The target is the serine/threonine-protein kinase PLK4 from Drosophila melanogaster.

Target sequence: GPMGQNIPIKRINVPEIGIATELSHGVVQVQFYDGSVVSVIPSMQGGGITYTQPNGTSTHFGKGDDLPFPVRDRVGQIPNIQLKLKTAPLLGS

Starting nanobody, numbered sequentially along the chain: QVQLVESGGGLVQAGGSLRLSCAASRRLSFGDNIAWFRQAPGKEREFVAKIISSSGVTTYGDSVKGRFTISRDKGKNTVYLQMDSLKPEDTAVYYCAADHSVLLETSEEDFDYWGQGTQVTVSS

A model of the two together, with the target as the first chain:
Amino acid sequence: GPMGQNIPIKRINVPEIGIATELSHGVVQVQFYDGSVVSVIPSMQGGGITYTQPNGTSTHFGKGDDLPFPVRDRVGQIPNIQLKLKTAPLLGS
Amino acid sequence: QVQLVESGGGLVQAGGSLRLSCAASRRLSFGDNIAWFRQAPGKEREFVAKIISSSGVTTYGDSVKGRFTISRDKGKNTVYLQMDSLKPEDTAVYYCAADHSVLLETSEEDFDYWGQGTQVTVSS
């Protein structure tokens, strides 16, 4: 389809946490310093989150699912990170 | 499933204050988020404010930023909207809404549950 690729549009370093990236279709992805990654999917794309361990193993949690401690702790930081992303400049500008 | 009931609407003079309440039928947990929307006569429904239950993070529509404050009563199922420095343009039916997103989504299409609305009228 037309330019439907999900490409990075913003990226910031979040001290003490890691690198946060906003993708063109609204996915927010955070790569934590330990190598784990959380990707949060907008409701229009089904919602939920994907947690990727440093070894590459991924687990998907749906909207409203209970989250295990290491995932829940990371996800709880996402709203504040998203606010920081809102004021970040677009990549390639 | 959650049911939401708004209260606290009424008539107030410009420059005045009003506090709206949104009572949820169950305890709000991690991932439950509450927002306020409003709809003035002849206009589209407009995002007002949202609070994320897990973190307490809040966000506001541009037209109310600095004048309205959304908050949650700790340990209870109630979310408040404190409205200060009210203007005639704030006259609307105010709706409470809930979603289950991690992201700060503010479009009405992303909210799963809605209250019946409460009228706020700000006179000149």

All structures and binding effects here are computed, not observed in experiments.

The first mutant is I52S, in the binder's CDR2, where Ile52 rests against the target's Pro79. Swapped into the starting design, it leaves predicted binding about the same. The smaller serine only grazes Pro79, so this hydrophobic contact seems to contribute little.

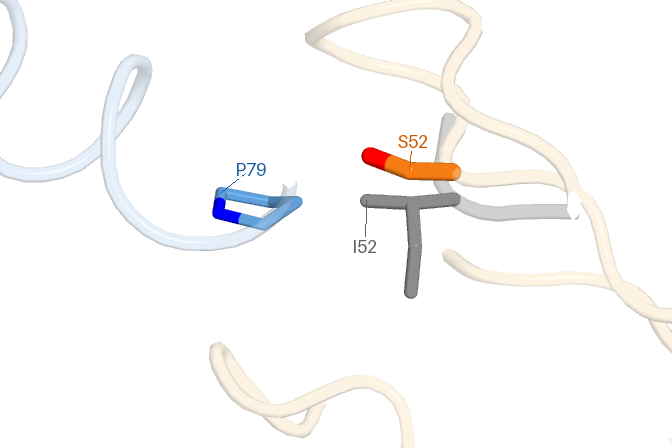
I52S beside target Pro79, with the old side chain in gray, the new one in orange and target residues in blue. These views use one predicted model apiece and draw its polar contacts as dashes; the text follows the consensus of the predictions, so the two can differ.

L104F replaces a CDR3 leucine that lies against the target's Leu83 and makes a backbone hydrogen bond to its Gln82. If the binder takes on L104F, its engagement will likely be severely impaired. No reliable bound arrangement emerges. Phenylalanine is hydrophobic too, but its rigid ring may fit poorly against this target helix.

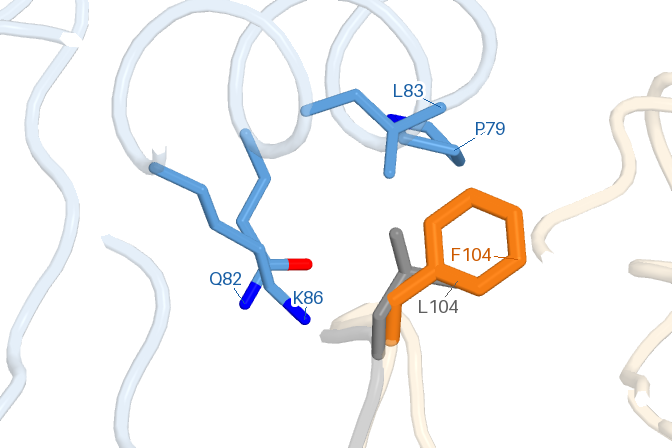
L104F near target Pro79, Gln82, Leu83 and Lys86.

H100I changes a CDR3 histidine that only brushes the target's Lys63 and Gly64. Predicted binding after H100I is much weaker, and the binder cannot be placed with confidence. Such faint contacts don't explain the loss; the histidine may help shape CDR3.

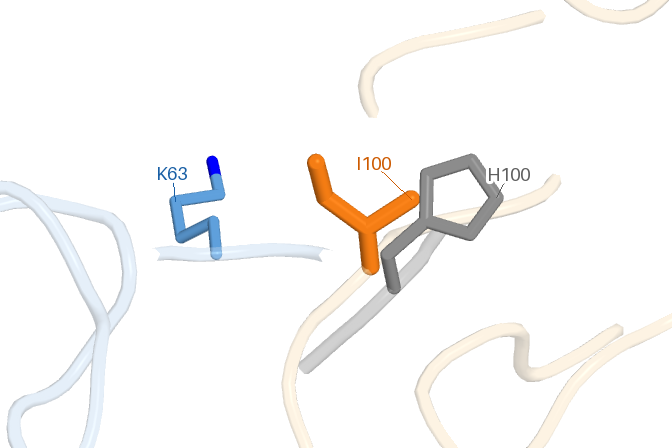
H100I near target Lys63.

L104R puts a positive charge in place of the leucine that meets the target's Gln82 and Leu83. Assuming the binder acquires L104R, the complex is expected to be far less stable. Its binding geometry is uncertain, but a long, charged side chain is plausibly a poor partner for Leu83.

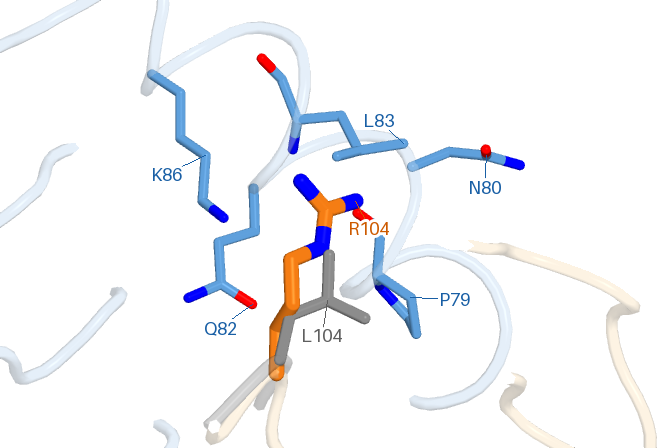
L104R, laid onto the earlier design's pose, near target Pro79, Asn80, Gln82, Leu83 and Lys86.

E105L removes a CDR3 glutamate that sits against the target's Ser43 and hydrogen bonds with it, including with its backbone. Set against the working design, still the starting sequence, this variant is a much weaker binder in the prediction. It has no dependable placement on the target. Leucine's side chain cannot accept hydrogen bonds, which probably costs the binder its hold on this loop.

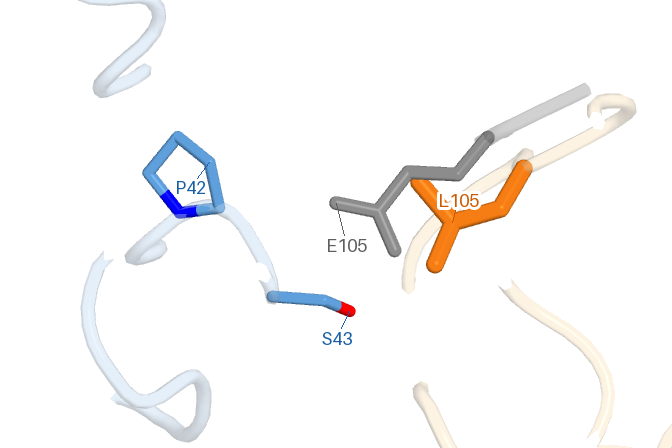
E105L beside target Pro42 and Ser43.

D112L replaces the CDR3 aspartate that forms a salt bridge with the target's Lys63. Swapped into the working design, it impairs predicted binding. Leu112 makes no lasting contact with the target, and the missing charge pair is the likely cause.

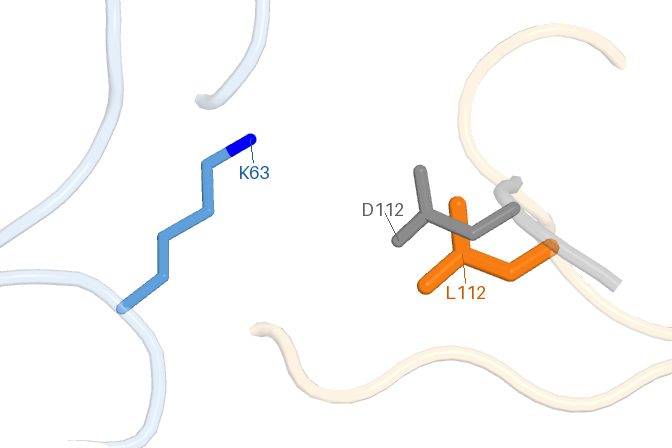
D112L near target Lys63.

I52L exchanges the isoleucine on the target's Pro79 for its isomer. If the binder takes on I52L, its engagement will likely be preserved. Leucine lies against Pro79 as well, and since serine also makes little difference, the position looks tolerant. The working design keeps Ile52.

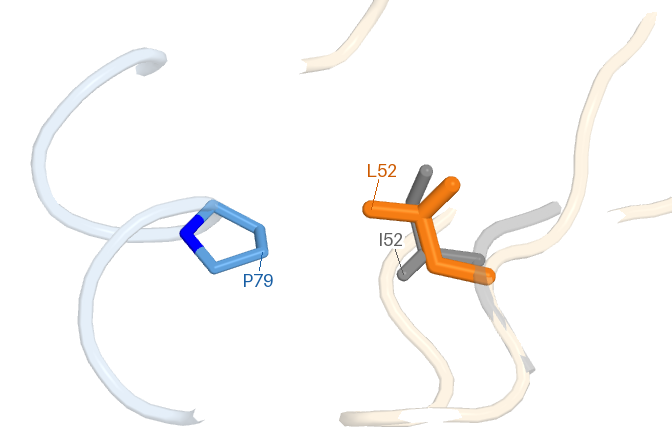
I52L beside target Pro79.

G31R adds a long side chain in CDR1, where the glycine has no persistent contact with the target. Predicted binding after G31R is stronger, and this mutant becomes the working design. Arg31 hydrogen bonds to the backbone of the target's Gly62 and Asp65 and lies along Lys63 and Gly64. Arginine's reach and hydrogen bond donors probably suit the backbone carbonyls of this loop. Meanwhile, the binder's Val102 trades contact with target Ile78 for Ile49.

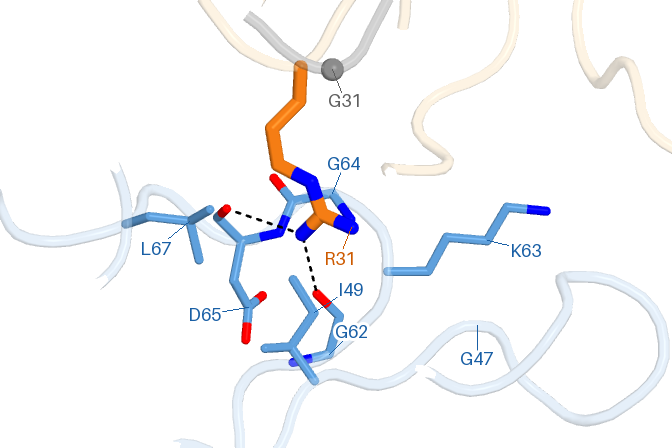
G31R among target Ile49, Gly62, Lys63, Gly64, Asp65 and Leu67.

D110S changes a CDR3 aspartate that, in the working design, just skims the target's Ser43 and Met44. Assuming the binder acquires D110S, the modelled complex is about as stable as before. Serine still brushes Ser43, and the charge appears dispensable. The replacement is not kept.

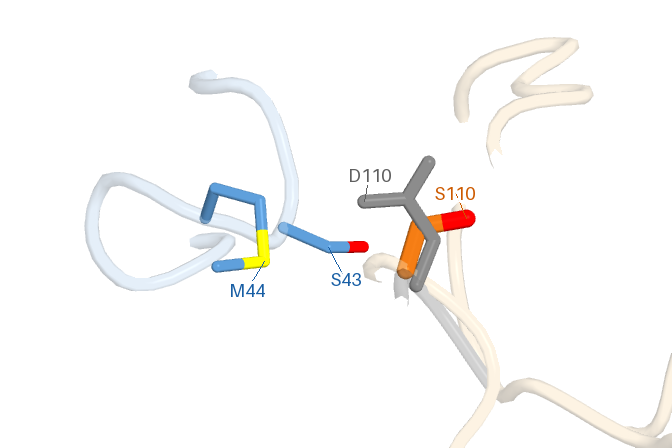
D110S near target Ser43 and Met44.

L103F enlarges a CDR3 leucine nestled among the target's Val28, Val40, Pro42 and Gln82. Set against the working design, this variant is predicted to be a far weaker binder. Phenylalanine keeps Val28, Val40 and Gln82 but loses Pro42, and the binder's Val57 parts from target Asn80. The ring may be too bulky for this largely hydrophobic site, shifting the binder.

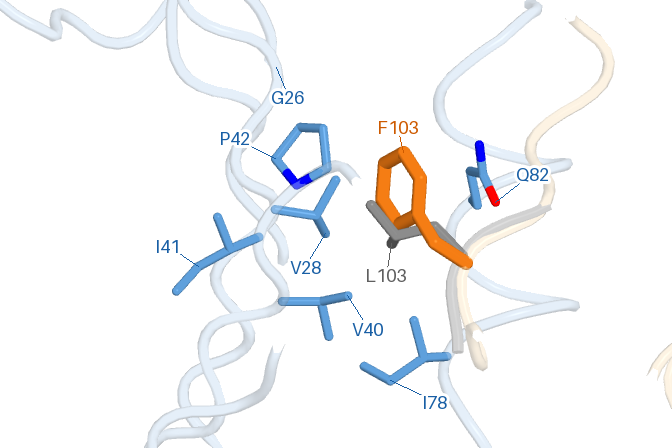
L103F among target Val28, Val40, Pro42, Ile78 and Gln82.

S54K replaces a CDR2 serine in marginal contact with the target's Gly76 and Pro79. Swapped into the working design, it reduces computed binding. Lysine finds no steady partner, although the binder's Val102 regains target Ile78. The contacts give no clear reason for the decline.

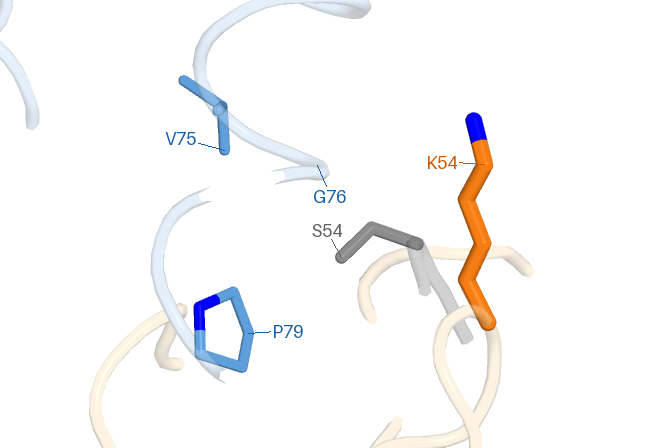
S54K near target Val75, Gly76 and Pro79.

H100L alters the binder's His100, which has no consistent target contact in the working design. If the binder takes on H100L, its engagement will likely be greatly impaired. Leucine does reach the target's Lys63 and Gly64, but the binder's Val102 loses target Ile49. Together with the isoleucine result, this suggests that histidine supports the loop's conformation in a way aliphatic residues cannot.

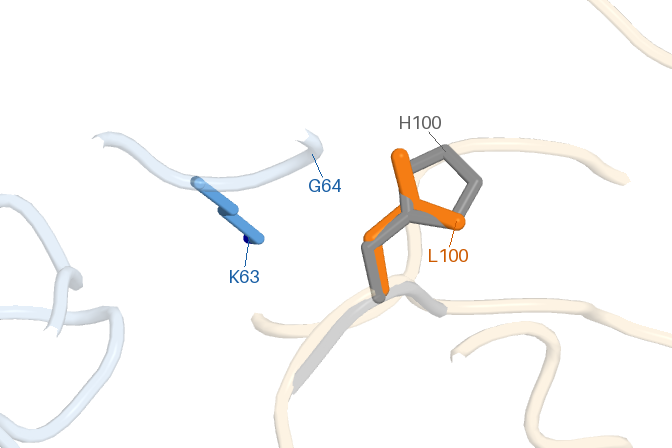
H100L beside target Lys63 and Gly64.

F30G strips away the CDR1 ring that leans on the target's Arg72 and Val75. Predicted binding after F30G is weaker. Glycine has no stable contact, the binder's Arg31 loses its Gly62 hydrogen bond and its contact with Lys63, and Val57 leaves Asn80. Binder residues Val102 and Asp110 pick up target Ile78 and Ser43, respectively, without making up the difference. The ring probably both covers the helix and positions Arg31.

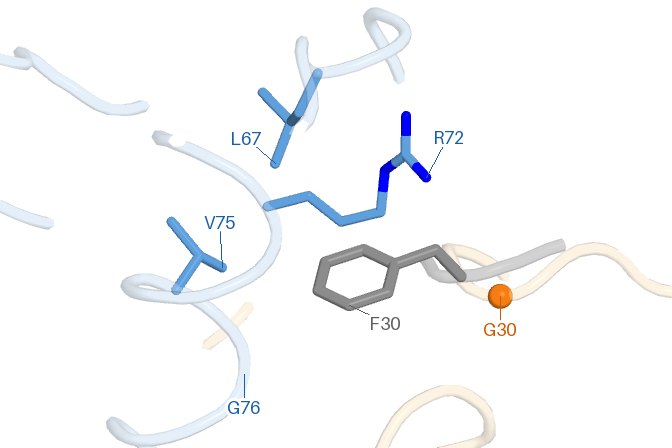
F30G near target Leu67, Arg72, Val75 and Gly76.

L104Y replaces the leucine that touches the target's Gln82 and Leu83 and hydrogen bonds through the backbone to Gln82. Assuming the binder acquires L104Y, the complex should be much less stable in the model. Tyrosine retains the hydrogen bond and Leu83, but no longer packs against Gln82, and the binder's Val57 comes off target Pro79 and Asn80. Phenylalanine, arginine and tyrosine are all larger than leucine, so limited room could explain each result.

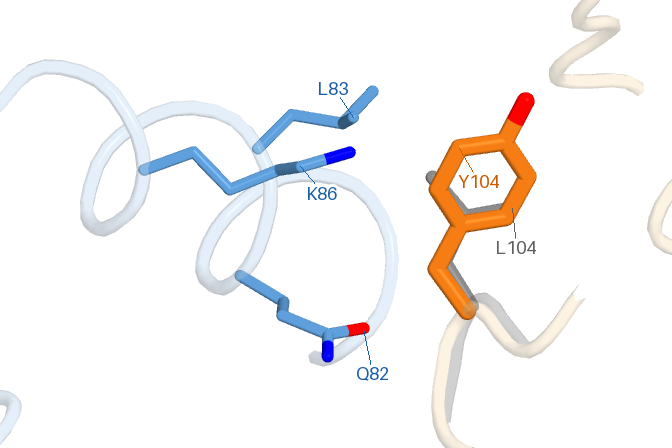
L104Y beside target Gln82, Leu83 and Lys86.

D112W puts an aromatic residue in place of the aspartate paired with the target's Lys63. Set against the working design, this variant is a weaker binder by prediction. Tryptophan rests against the lysine but cannot form a salt bridge. As with leucine, a hydrophobic side chain seems a poor substitute for the negative charge.

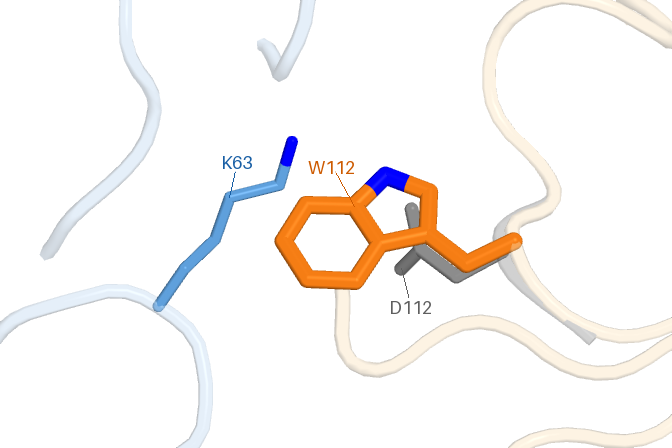
D112W beside target Lys63.

R31L replaces the arginine that hydrogen bonds to the backbone of target Gly62 and Asp65 and contacts Lys63 and Gly64. Swapped into the working design, it lowers predicted binding. Leucine touches target Leu67 instead. Elsewhere, the binder's His100 gains Lys63 and Val102 gains Ile78, while Val57 loses Asn80. Arginine's advantage therefore seems to come from its hydrogen bonds more than from simply filling space.

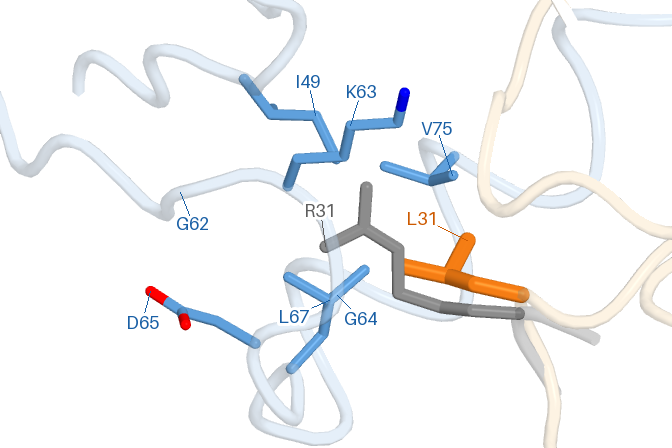
R31L among target Gly62, Lys63, Gly64, Asp65 and Leu67.

D110A shortens the aspartate that lightly touches the target's Ser43 and Met44. If the binder takes on D110A, its engagement will likely be about unchanged. Alanine grazes Ser43 much as serine does, again suggesting a peripheral position. The working design keeps Asp110.

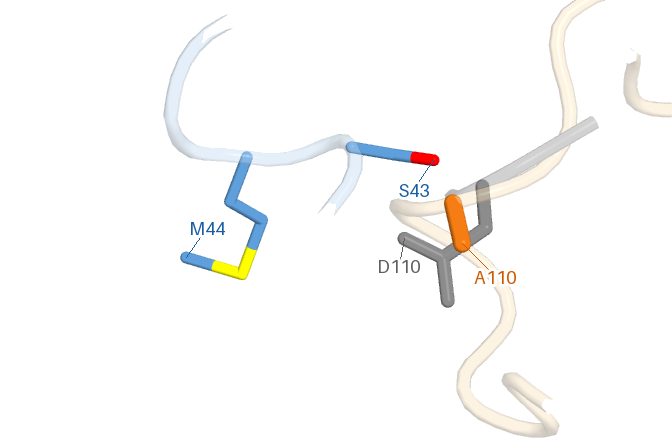
D110A near target Ser43 and Met44.

S29G removes the side chain of a CDR1 serine that has no sustained contact with the target. Predicted binding after S29G is stronger, and the replacement is carried forward. Glycine makes no steady contact either, and the binder's Arg31 actually loses its packing against target Lys63, so the contacts don't explain the gain. Glycine may allow a backbone conformation that seats the neighboring Phe30 and Arg31 more comfortably.

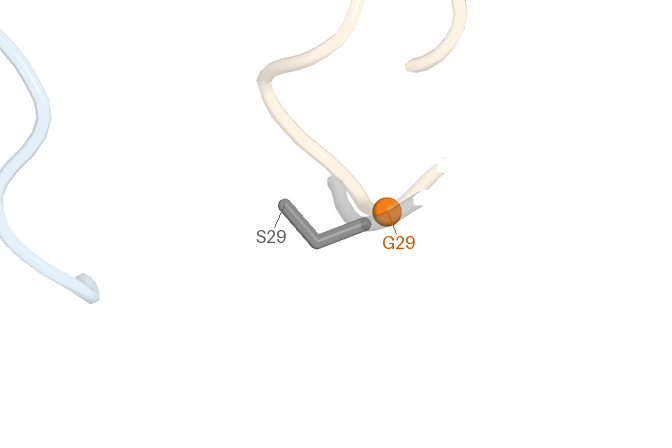
S29G, with no target residue close enough to be drawn.

The best design overall is S29G+G31R. It is predicted to bind far better than the starting nanobody, with moderate confidence in the modelled interface.

Final sequence: QVQLVESGGGLVQAGGSLRLSCAASRRLGFRDNIAWFRQAPGKEREFVAKIISSSGVTTYGDSVKGRFTISRDKGKNTVYLQMDSLKPEDTAVYYCAADHSVLLETSEEDFDYWGQGTQVTVSS

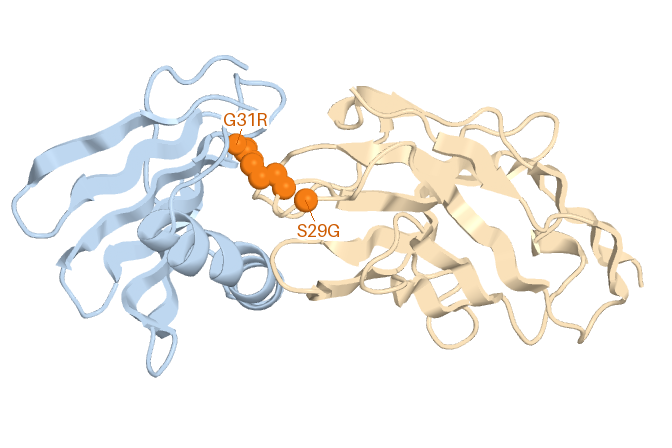
The whole final complex, with the target in pale blue, the binder in pale orange and the side chains that differ from the start as orange spheres.

The predictions favor a binder with a closely fitted aliphatic center in CDR3: Leu103 against the target's Val28, Val40, Pro42 and Gln82, and Leu104 against Gln82 and Leu83. Larger side chains are heavily penalized at both. In CDR1, they favor keeping Phe30 over target Leu67, Arg72 and Val75, with glycine just before it at 29. The binder's Val57 and Val102 add hydrophobic contacts, though neither is tested by replacement.

Around that center, the predictions favor polar partners for the target's loops: Arg31 for the backbone of Gly62 and Asp65, Glu105 for Ser43, and Asp112 for the charge of Lys63. Avoid hydrophobic replacements at those binder positions, aliphatic residues in place of His100 despite its scant contact, and lysine at 54. Binder positions 52 and 110 accept the replacements tried, with no predicted gain.